Researcher: The target is a bacterial DUF2958 domain-containing protein, or possibly one domain of it, and the binder is a nanobody.

Target sequence: MISDYKDERQGRIPRLYQTESIPAEEKLIYHHFFIGDSHWYAAEFDGEDIFFGYAILNGDLQNAEWGYFSLQELKNVKFGPLRVEVDCSWEVKRFQEI

Starting nanobody: QVKLEESGGGLVQAGGSLRLSCAASERRVNDAIVAWFRQAPGAEREFVAVIDMKKGTTYYADSVKGRFTISRDNAKVTVYLQMNNLKREDTAVYFCAVKFLRFGPTDPEKYPYWGQGTQVTVSS

This is the structural model for those sequences.
């Protein structure tokens, strides 16, 4: 559950801006968060709250984009009984492999 | 760790104008949603205006449409609220707030980062 996410994993994931010189398709994705058809793929984390990564909202691939998203905000997303979940089976992989 | 600093509040006569500023500490706010809220004494926090810093799109509360303009300067990571034709009912503490997810842009409970507020007082 994303409500249980702790920064104990921050040492593996790059800090913000550290992958700036790496093309999007080659960036490694360390986390996958989701709720329904919405997905967040994290490539960087500031160690506290802010991820940089790729977001798909409500399955809208045409408007999917790279950007920043907040852990605090993800913990508070609710669609009825649904909450944002951590993909516990996620293995680190390049963005192009998604 | 996102820090916001409002400025530009003060005392102004009805019909006058003020310009508020909200300076952000982090360039990543240029990819965020920034909104102004206000709170009059004894009232709940009320939505005023919002701007998508990346896309530039704006939205306003009905009570301020045509009188207030929200704008941005991405180079300074700063948001402005130009308030014209001020009325006594505009008297409040004005807060800027930032969120990174795009849903709930008018709901103050959805915003994780807030400035300290700046007082706007409109006299007779």
């Amino acid at each position: 559950m994303i409500s249980d996410y702790k920064d104990e994993r921050q040492g593996r994931i790059p800090r913000l801006y550290q992958t700036e010189s790496i093309p999007a398709e080659e960036k490694l994705i360390y986390h996958h968060f989701f709720i329904g058809d919405s997905h967040w793929y994290a490539a960087e984390f500031d160690g506290e709250d802010i991820f940089f990564g790729y977001a798909i909202l409500n399955g809208d691939l045409q408007n999917a984009e790279w950007g920043y998203f907040s852990l605090q905000e993800l913990k508070n997303v609710k669609f009825g009984p649904l909450r944002v979940e951590v993909d516990c089976s996620w293995e680190v992989k390049r963005f192009q492999e998604i | 760790q996102v820090k916001l600093e409002e400025s530009g509040g003060g005392l102004v006569q009805a019909g006058g104008s003020l310009r508020l500023s909200c300076a952000a500490s982090e360039r990543r706010v240029n990819d965020a949603i920034v909104a102004w809220f206000r709170q009059a004494p004894g009232a709940e926090r009320e939505f005023v205006a919002v701007i998508d810093m990346k896309k530039g799109t704006t939205y306003y509360a009905d009570s301020v449409k045509g009188r207030f303009t929200i704008s941005r300067d991405n180079a300074k990571v700063t948001v402005y609220l130009q308030m014209n034709n001020l009325k006594r009912e505009d008297t409040a503490v004005y807060f800027c707030a930032v969120k990174f997810l795009r849903f709930g842009p008018t709901d103050p409970e959805k915003y994780p980062y807030w400035g300290q507020g700046t007082q706007v007082t409109v006299s007779s």

What is the site like?

Modeller: All structures and binding outcomes here are computed, not measured, and numbering runs sequentially along each chain, with no antibody scheme. The site centres on the target's strand from E65 to S70 and the helical Q72, E73 and L74. Target W40, I50, Y68, F69 and V77 offer hydrophobic surface, while E20, D46, D49, E65 and E73 supply negative charge.

Researcher: In the nanobody's CDR3, K110 only grazes target E73. What does K110Q do?

Modeller: It is predicted to be harmless, with no real gain, so the starting design stays. Glutamine brushes E73 just as lightly, suggesting the charge matters little here.

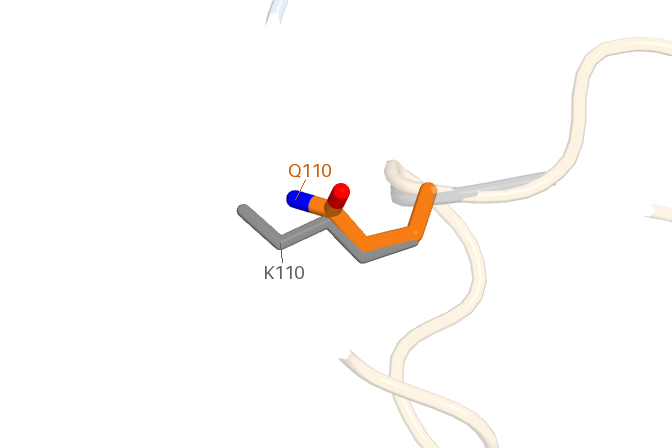
K110Q, with no target residue near enough to draw; close-ups show old side chains in gray, new ones in orange and target residues in blue. Each close-up shows one of several predicted models, with close polar atoms joined by dashes; the text follows the consensus of the predictions, so the two can differ.

Researcher: CDR3's L101 packs against target F69, E73 and L74, and its backbone hydrogen-bonds to E73. How does L101A fare?

Modeller: It is predicted to diminish binding severely, and the mutant has no reliable pose. Alanine is probably too short to fill the space leucine occupies.

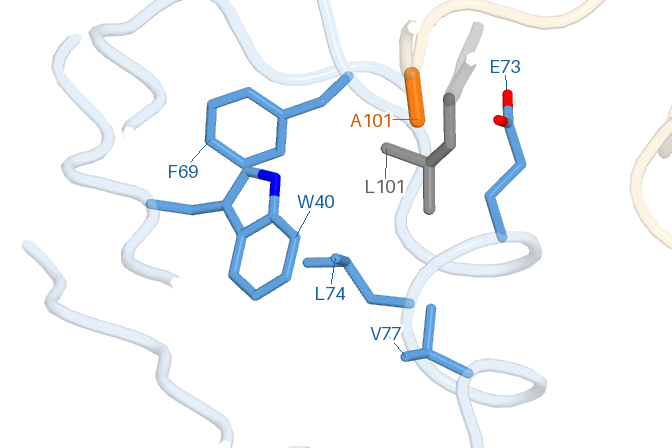
L101A beside target W40, F69, E73, L74 and V77.

Researcher: What about D31I in CDR1, where the aspartate lies against target Y68?

Modeller: That is predicted to be very damaging. Isoleucine still meets Y68, while the nanobody's K99 loses its packing against target E73. Branching next to the backbone might disturb the loop, but the contacts hardly explain so large a drop.

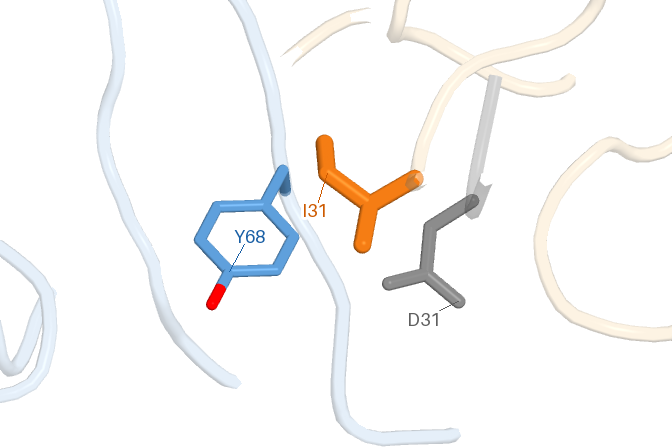
D31I beside target Y68.

Researcher: CDR3's Y113 hydrogen-bonds to target D49. What happens with Y113I?

Modeller: The mutation is predicted to be harmful. Isoleucine makes no lasting contact, and neighbouring P112 comes away from target Q72. Tyrosine's reach and hydroxyl likely help hold this end of the loop in place.

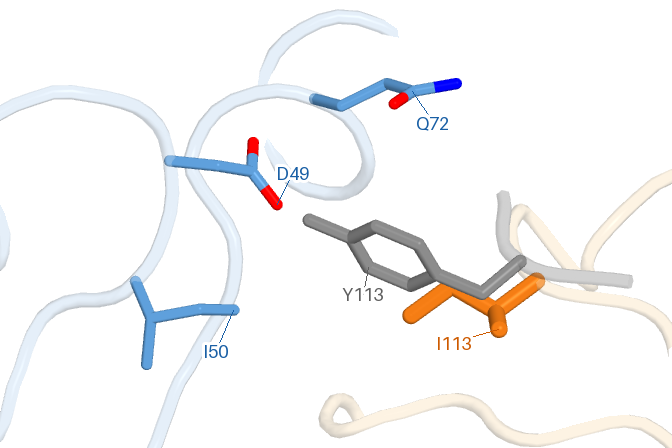
Y113I with target D49, I50 and Q72.

Researcher: Back at L101, against target F69, E73 and L74, what does L101F do?

Modeller: It is predicted to diminish binding. The ring retains the E73 and L74 contacts and reaches target W40 and V77, but leaves F69. The nanobody's F100 also loses F69, and K99 stops packing against E73. Taken with the alanine result, this suggests leucine is about the size that fits.

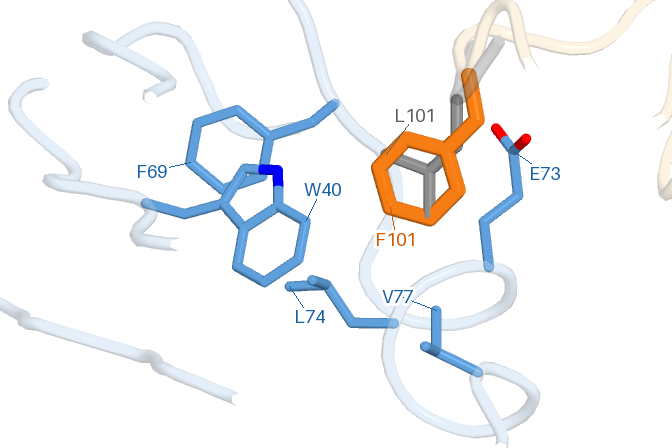
L101F among target W40, F69, E73, L74 and V77.

Researcher: In CDR3, F100 rests on target I50, Y68 and F69, with a backbone hydrogen bond to E73, and F103 rests on V77. What about F100P with F103I?

Modeller: Together they are predicted to be highly damaging, and no dependable pose emerges. Both aromatic rings go, and proline lacks a backbone hydrogen to donate. Either mutation could be responsible.

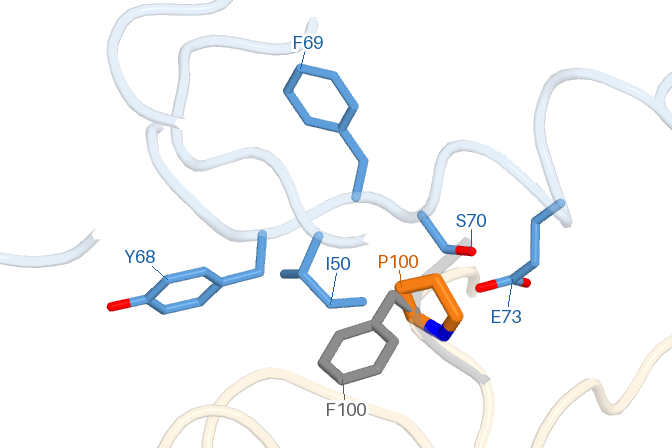
F100P, overlaid on the earlier design's pose, with target I50, Y68, F69, S70 and E73.

Researcher: CDR2's K54 forms a salt bridge with target E65 and a hydrogen bond to the W66 backbone. How does K54R compare?

Modeller: It is predicted to be harmful. Arginine makes the same interactions, so the contacts give no explanation. Lysine's compact charged tip may simply fit better.

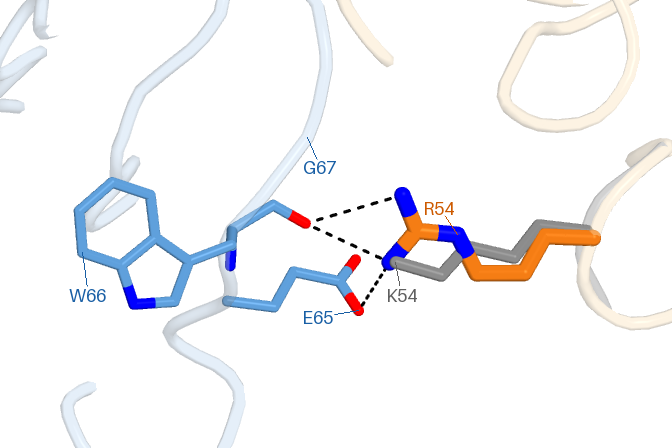
K54R with target E65, W66 and G67.

Researcher: Suppose K54Y replaces that lysine at E65 and W66, alongside K99W in CDR3, where the lysine packs and forms a salt bridge with target E73?

Modeller: The pair is predicted to diminish binding sharply, leaving the pose uncertain. Bulky neutral rings replace positive charges facing glutamates, a plausible cause, though the blame cannot be divided.

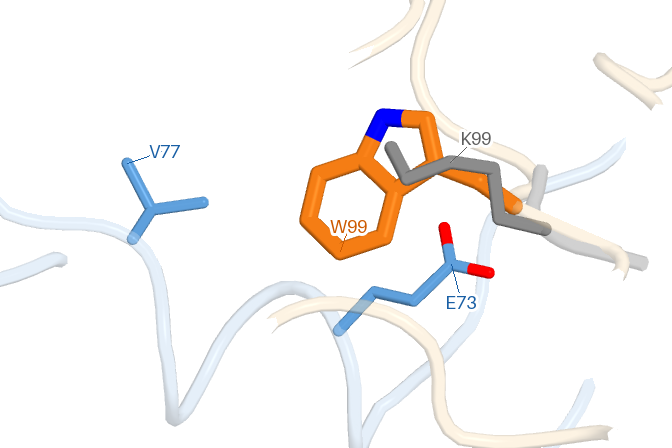
K99W with target E73 and V77.

Researcher: And K54F alone, at the same E65 and W66 contacts?

Modeller: This too is predicted to be damaging. Phenylalanine finds no steady partner, presumably because it offers neither a charge nor a hydrogen-bond donor. The starting design remains the best design so far.

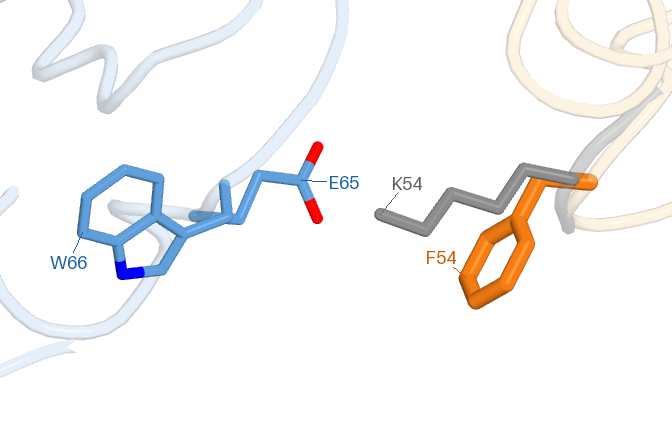
K54F with target E65 and W66.

Researcher: CDR3's P105 has no persistent target contact, and K110 skims E73. What do P105I and K110Q do together?

Modeller: They are predicted to boost binding, and both carry forward in the best design so far. I105 still makes no steady contact, and Q110 only brushes target E73 and N76, so the contacts do not explain the gain. Since K110Q alone changes little, P105I or the combination seems responsible, perhaps by altering the loop's shape.

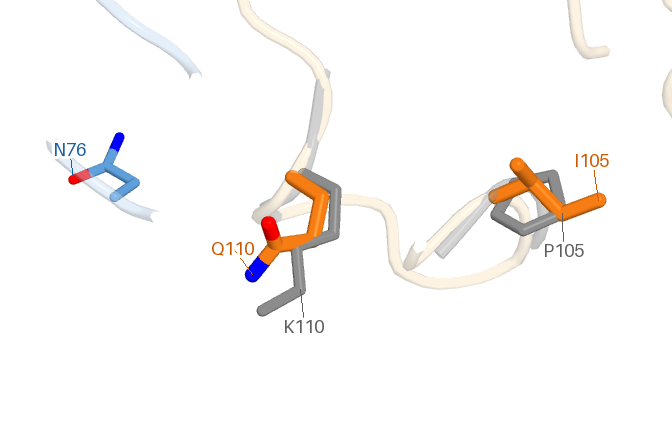
P105I and K110Q, with target N76.

Researcher: In that design, CDR1's R27 lightly touches target Y17, and F103 packs against W40, V77 and F79. What about R27Y with F103R?

Modeller: A strongly harmful effect is predicted. Y27 also just skims Y17, while R103 only grazes target V77 and K78. Putting a charge on a hydrophobic patch near a lysine could be costly, but neither mutation is tested alone.

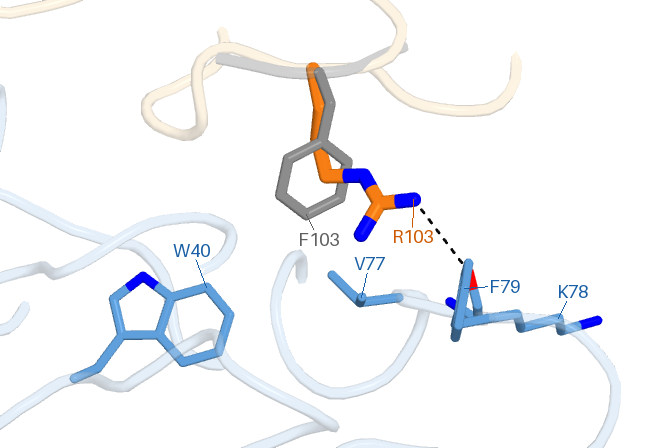
F103R with target W40, V77, K78 and F79.

Researcher: CDR1's R28 lies across target L16, I50 and Y68 and forms a salt bridge with D46. What does R28Q do?

Modeller: It is predicted to be advantageous, and joins the best design so far. Glutamine keeps Y68 and hydrogen-bonds to target Y17, although CDR2's K55 loses its salt bridge with E65. The D46 pairing appears dispensable, and a neutral residue may suit these largely hydrophobic surroundings better.

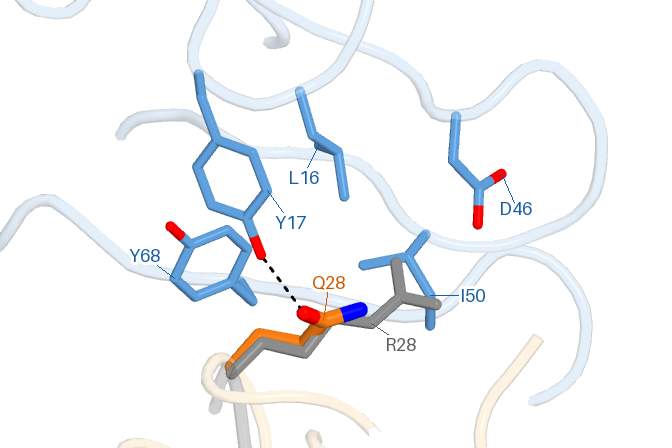
R28Q among target L16, Y17, D46, I50 and Y68.

Researcher: K99 still packs and pairs with target E73, and F103 now sits against W40 and V77. How do K99F and F103K fare together?

Modeller: They are predicted to be severely damaging, with no trustworthy pose. The loop still has a lysine and a phenylalanine, but each probably faces unsuitable chemistry: a ring at the glutamate and a charge at the hydrophobic patch. Their separate effects are unknown.

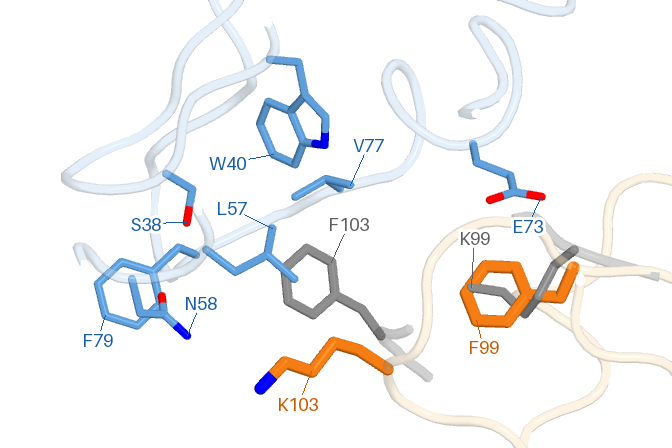
K99F and F103K, with target residues including W40, E73, V77 and F79.

Researcher: Q28 hydrogen-bonds to target Y17 and leans on Y68. What about Q28Y?

Modeller: That is predicted to be helpful, so tyrosine takes its place in the best design so far. It gives up the Y17 bond but covers target L16, I50 and Y68, and the K55 salt bridge with E65 returns. The ring likely recovers arginine's packing without bringing a charge.

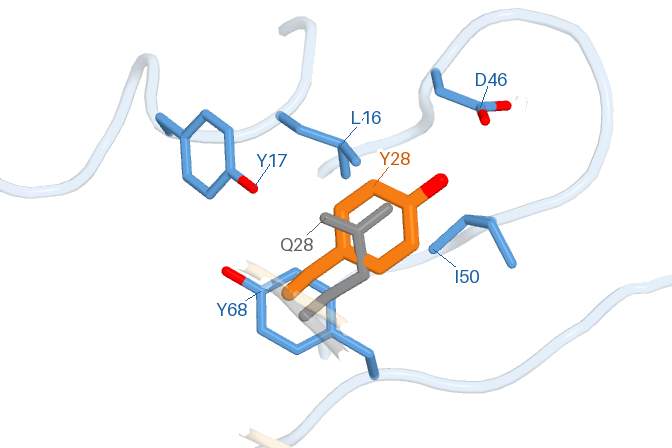
Q28Y among target L16, Y17, D46, I50 and Y68.

Researcher: D31 still lies against target Y68. What does D31Y do?

Modeller: It is predicted to be tolerated, with no clear benefit, so aspartate stays. Tyrosine also packs against Y68. The position apparently needs neither a negative charge nor a small residue, so isoleucine's trouble in the earlier background may lie in its shape.

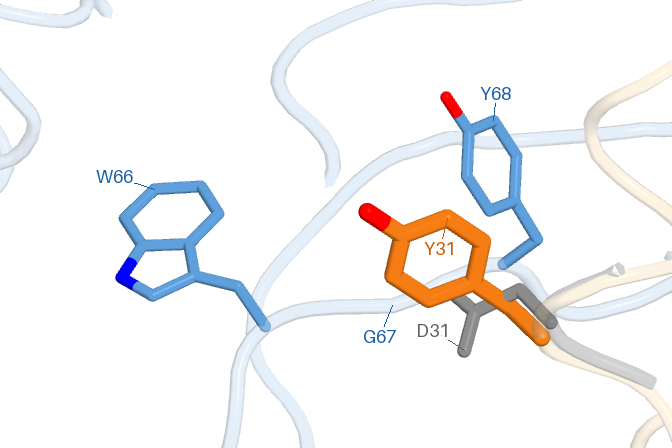
D31Y with target W66, G67 and Y68.

Researcher: R27 now packs against target Y17 and forms a salt bridge with E20, while Y113 hydrogen-bonds to D49 and Q72. What about R27P with Y113L?

Modeller: The combination is predicted to diminish binding. Proline only brushes Y17, and leucine has no stable contact. The nanobody's E26 gains a hydrogen bond to Y17, but K54 loses its bond to the W66 backbone and K55 its bridge to E65. Lost polar contacts are a likely cause, and leucine echoes Y113I, though neither mutation is isolated here.

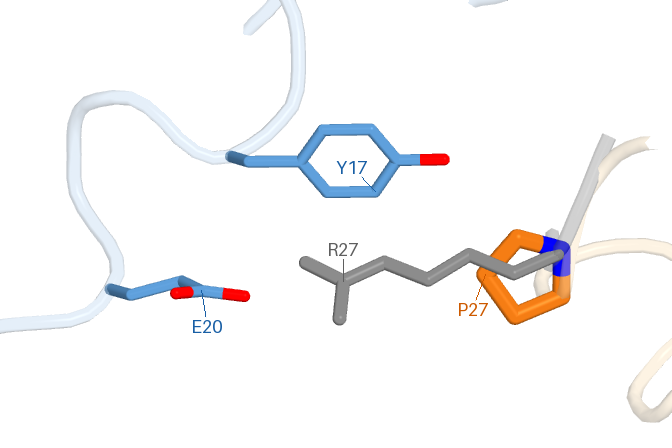
R27P with target Y17 and E20.

Researcher: Which design comes out best overall?

Modeller: The one carrying R28Y, P105I and K110Q relative to the start. It is predicted to bind far better, with a confidently modelled interface.

Final nanobody: QVKLEESGGGLVQAGGSLRLSCAASERYVNDAIVAWFRQAPGAEREFVAVIDMKKGTTYYADSVKGRFTISRDNAKVTVYLQMNNLKREDTAVYFCAVKFLRFGITDPEQYPYWGQGTQVTVSS

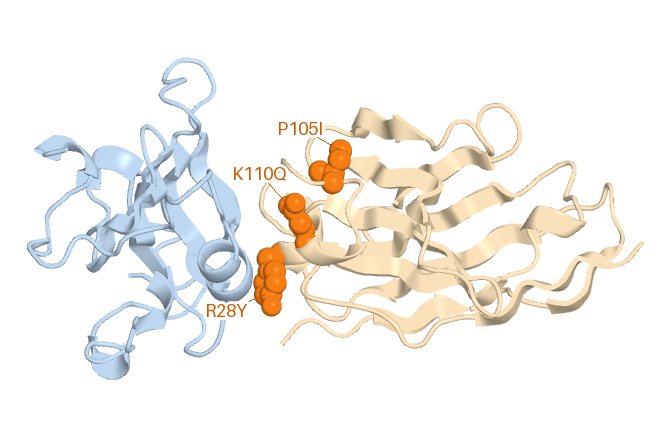
The final complex, with the target pale blue, the nanobody pale orange and side chains that differ from the start as orange spheres.

Researcher: So what does this target want from a binder?

Modeller: The predictions favor a hydrophobic centre flanked by charged and polar contacts. In the nanobody, that means tyrosine at 28 over target L16, I50 and Y68, and leucine at 101 against W40 and L74, in preference to alanine or phenylalanine. They also favor lysine at 54 for target E65 and the W66 backbone, and tyrosine at 113 for D49 and Q72. Isoleucine at 105 with glutamine at 110 is preferred despite little direct contact.

F100 and F103 supply further packing, while R27 and K99 pair with target E20 and E73. These look worth keeping, though they are only changed in double mutants. K55, which also pairs with E65, and P112, against Q72 and E73, are untested. The predictions argue against isoleucine at 31, aliphatic residues at 113, arginine or rings at 54 and, more tentatively, rings at 99 or positive charge at 103. Although the site is acidic, they favor positive charge only at particular positions, with neutral side chains over its hydrophobic patches.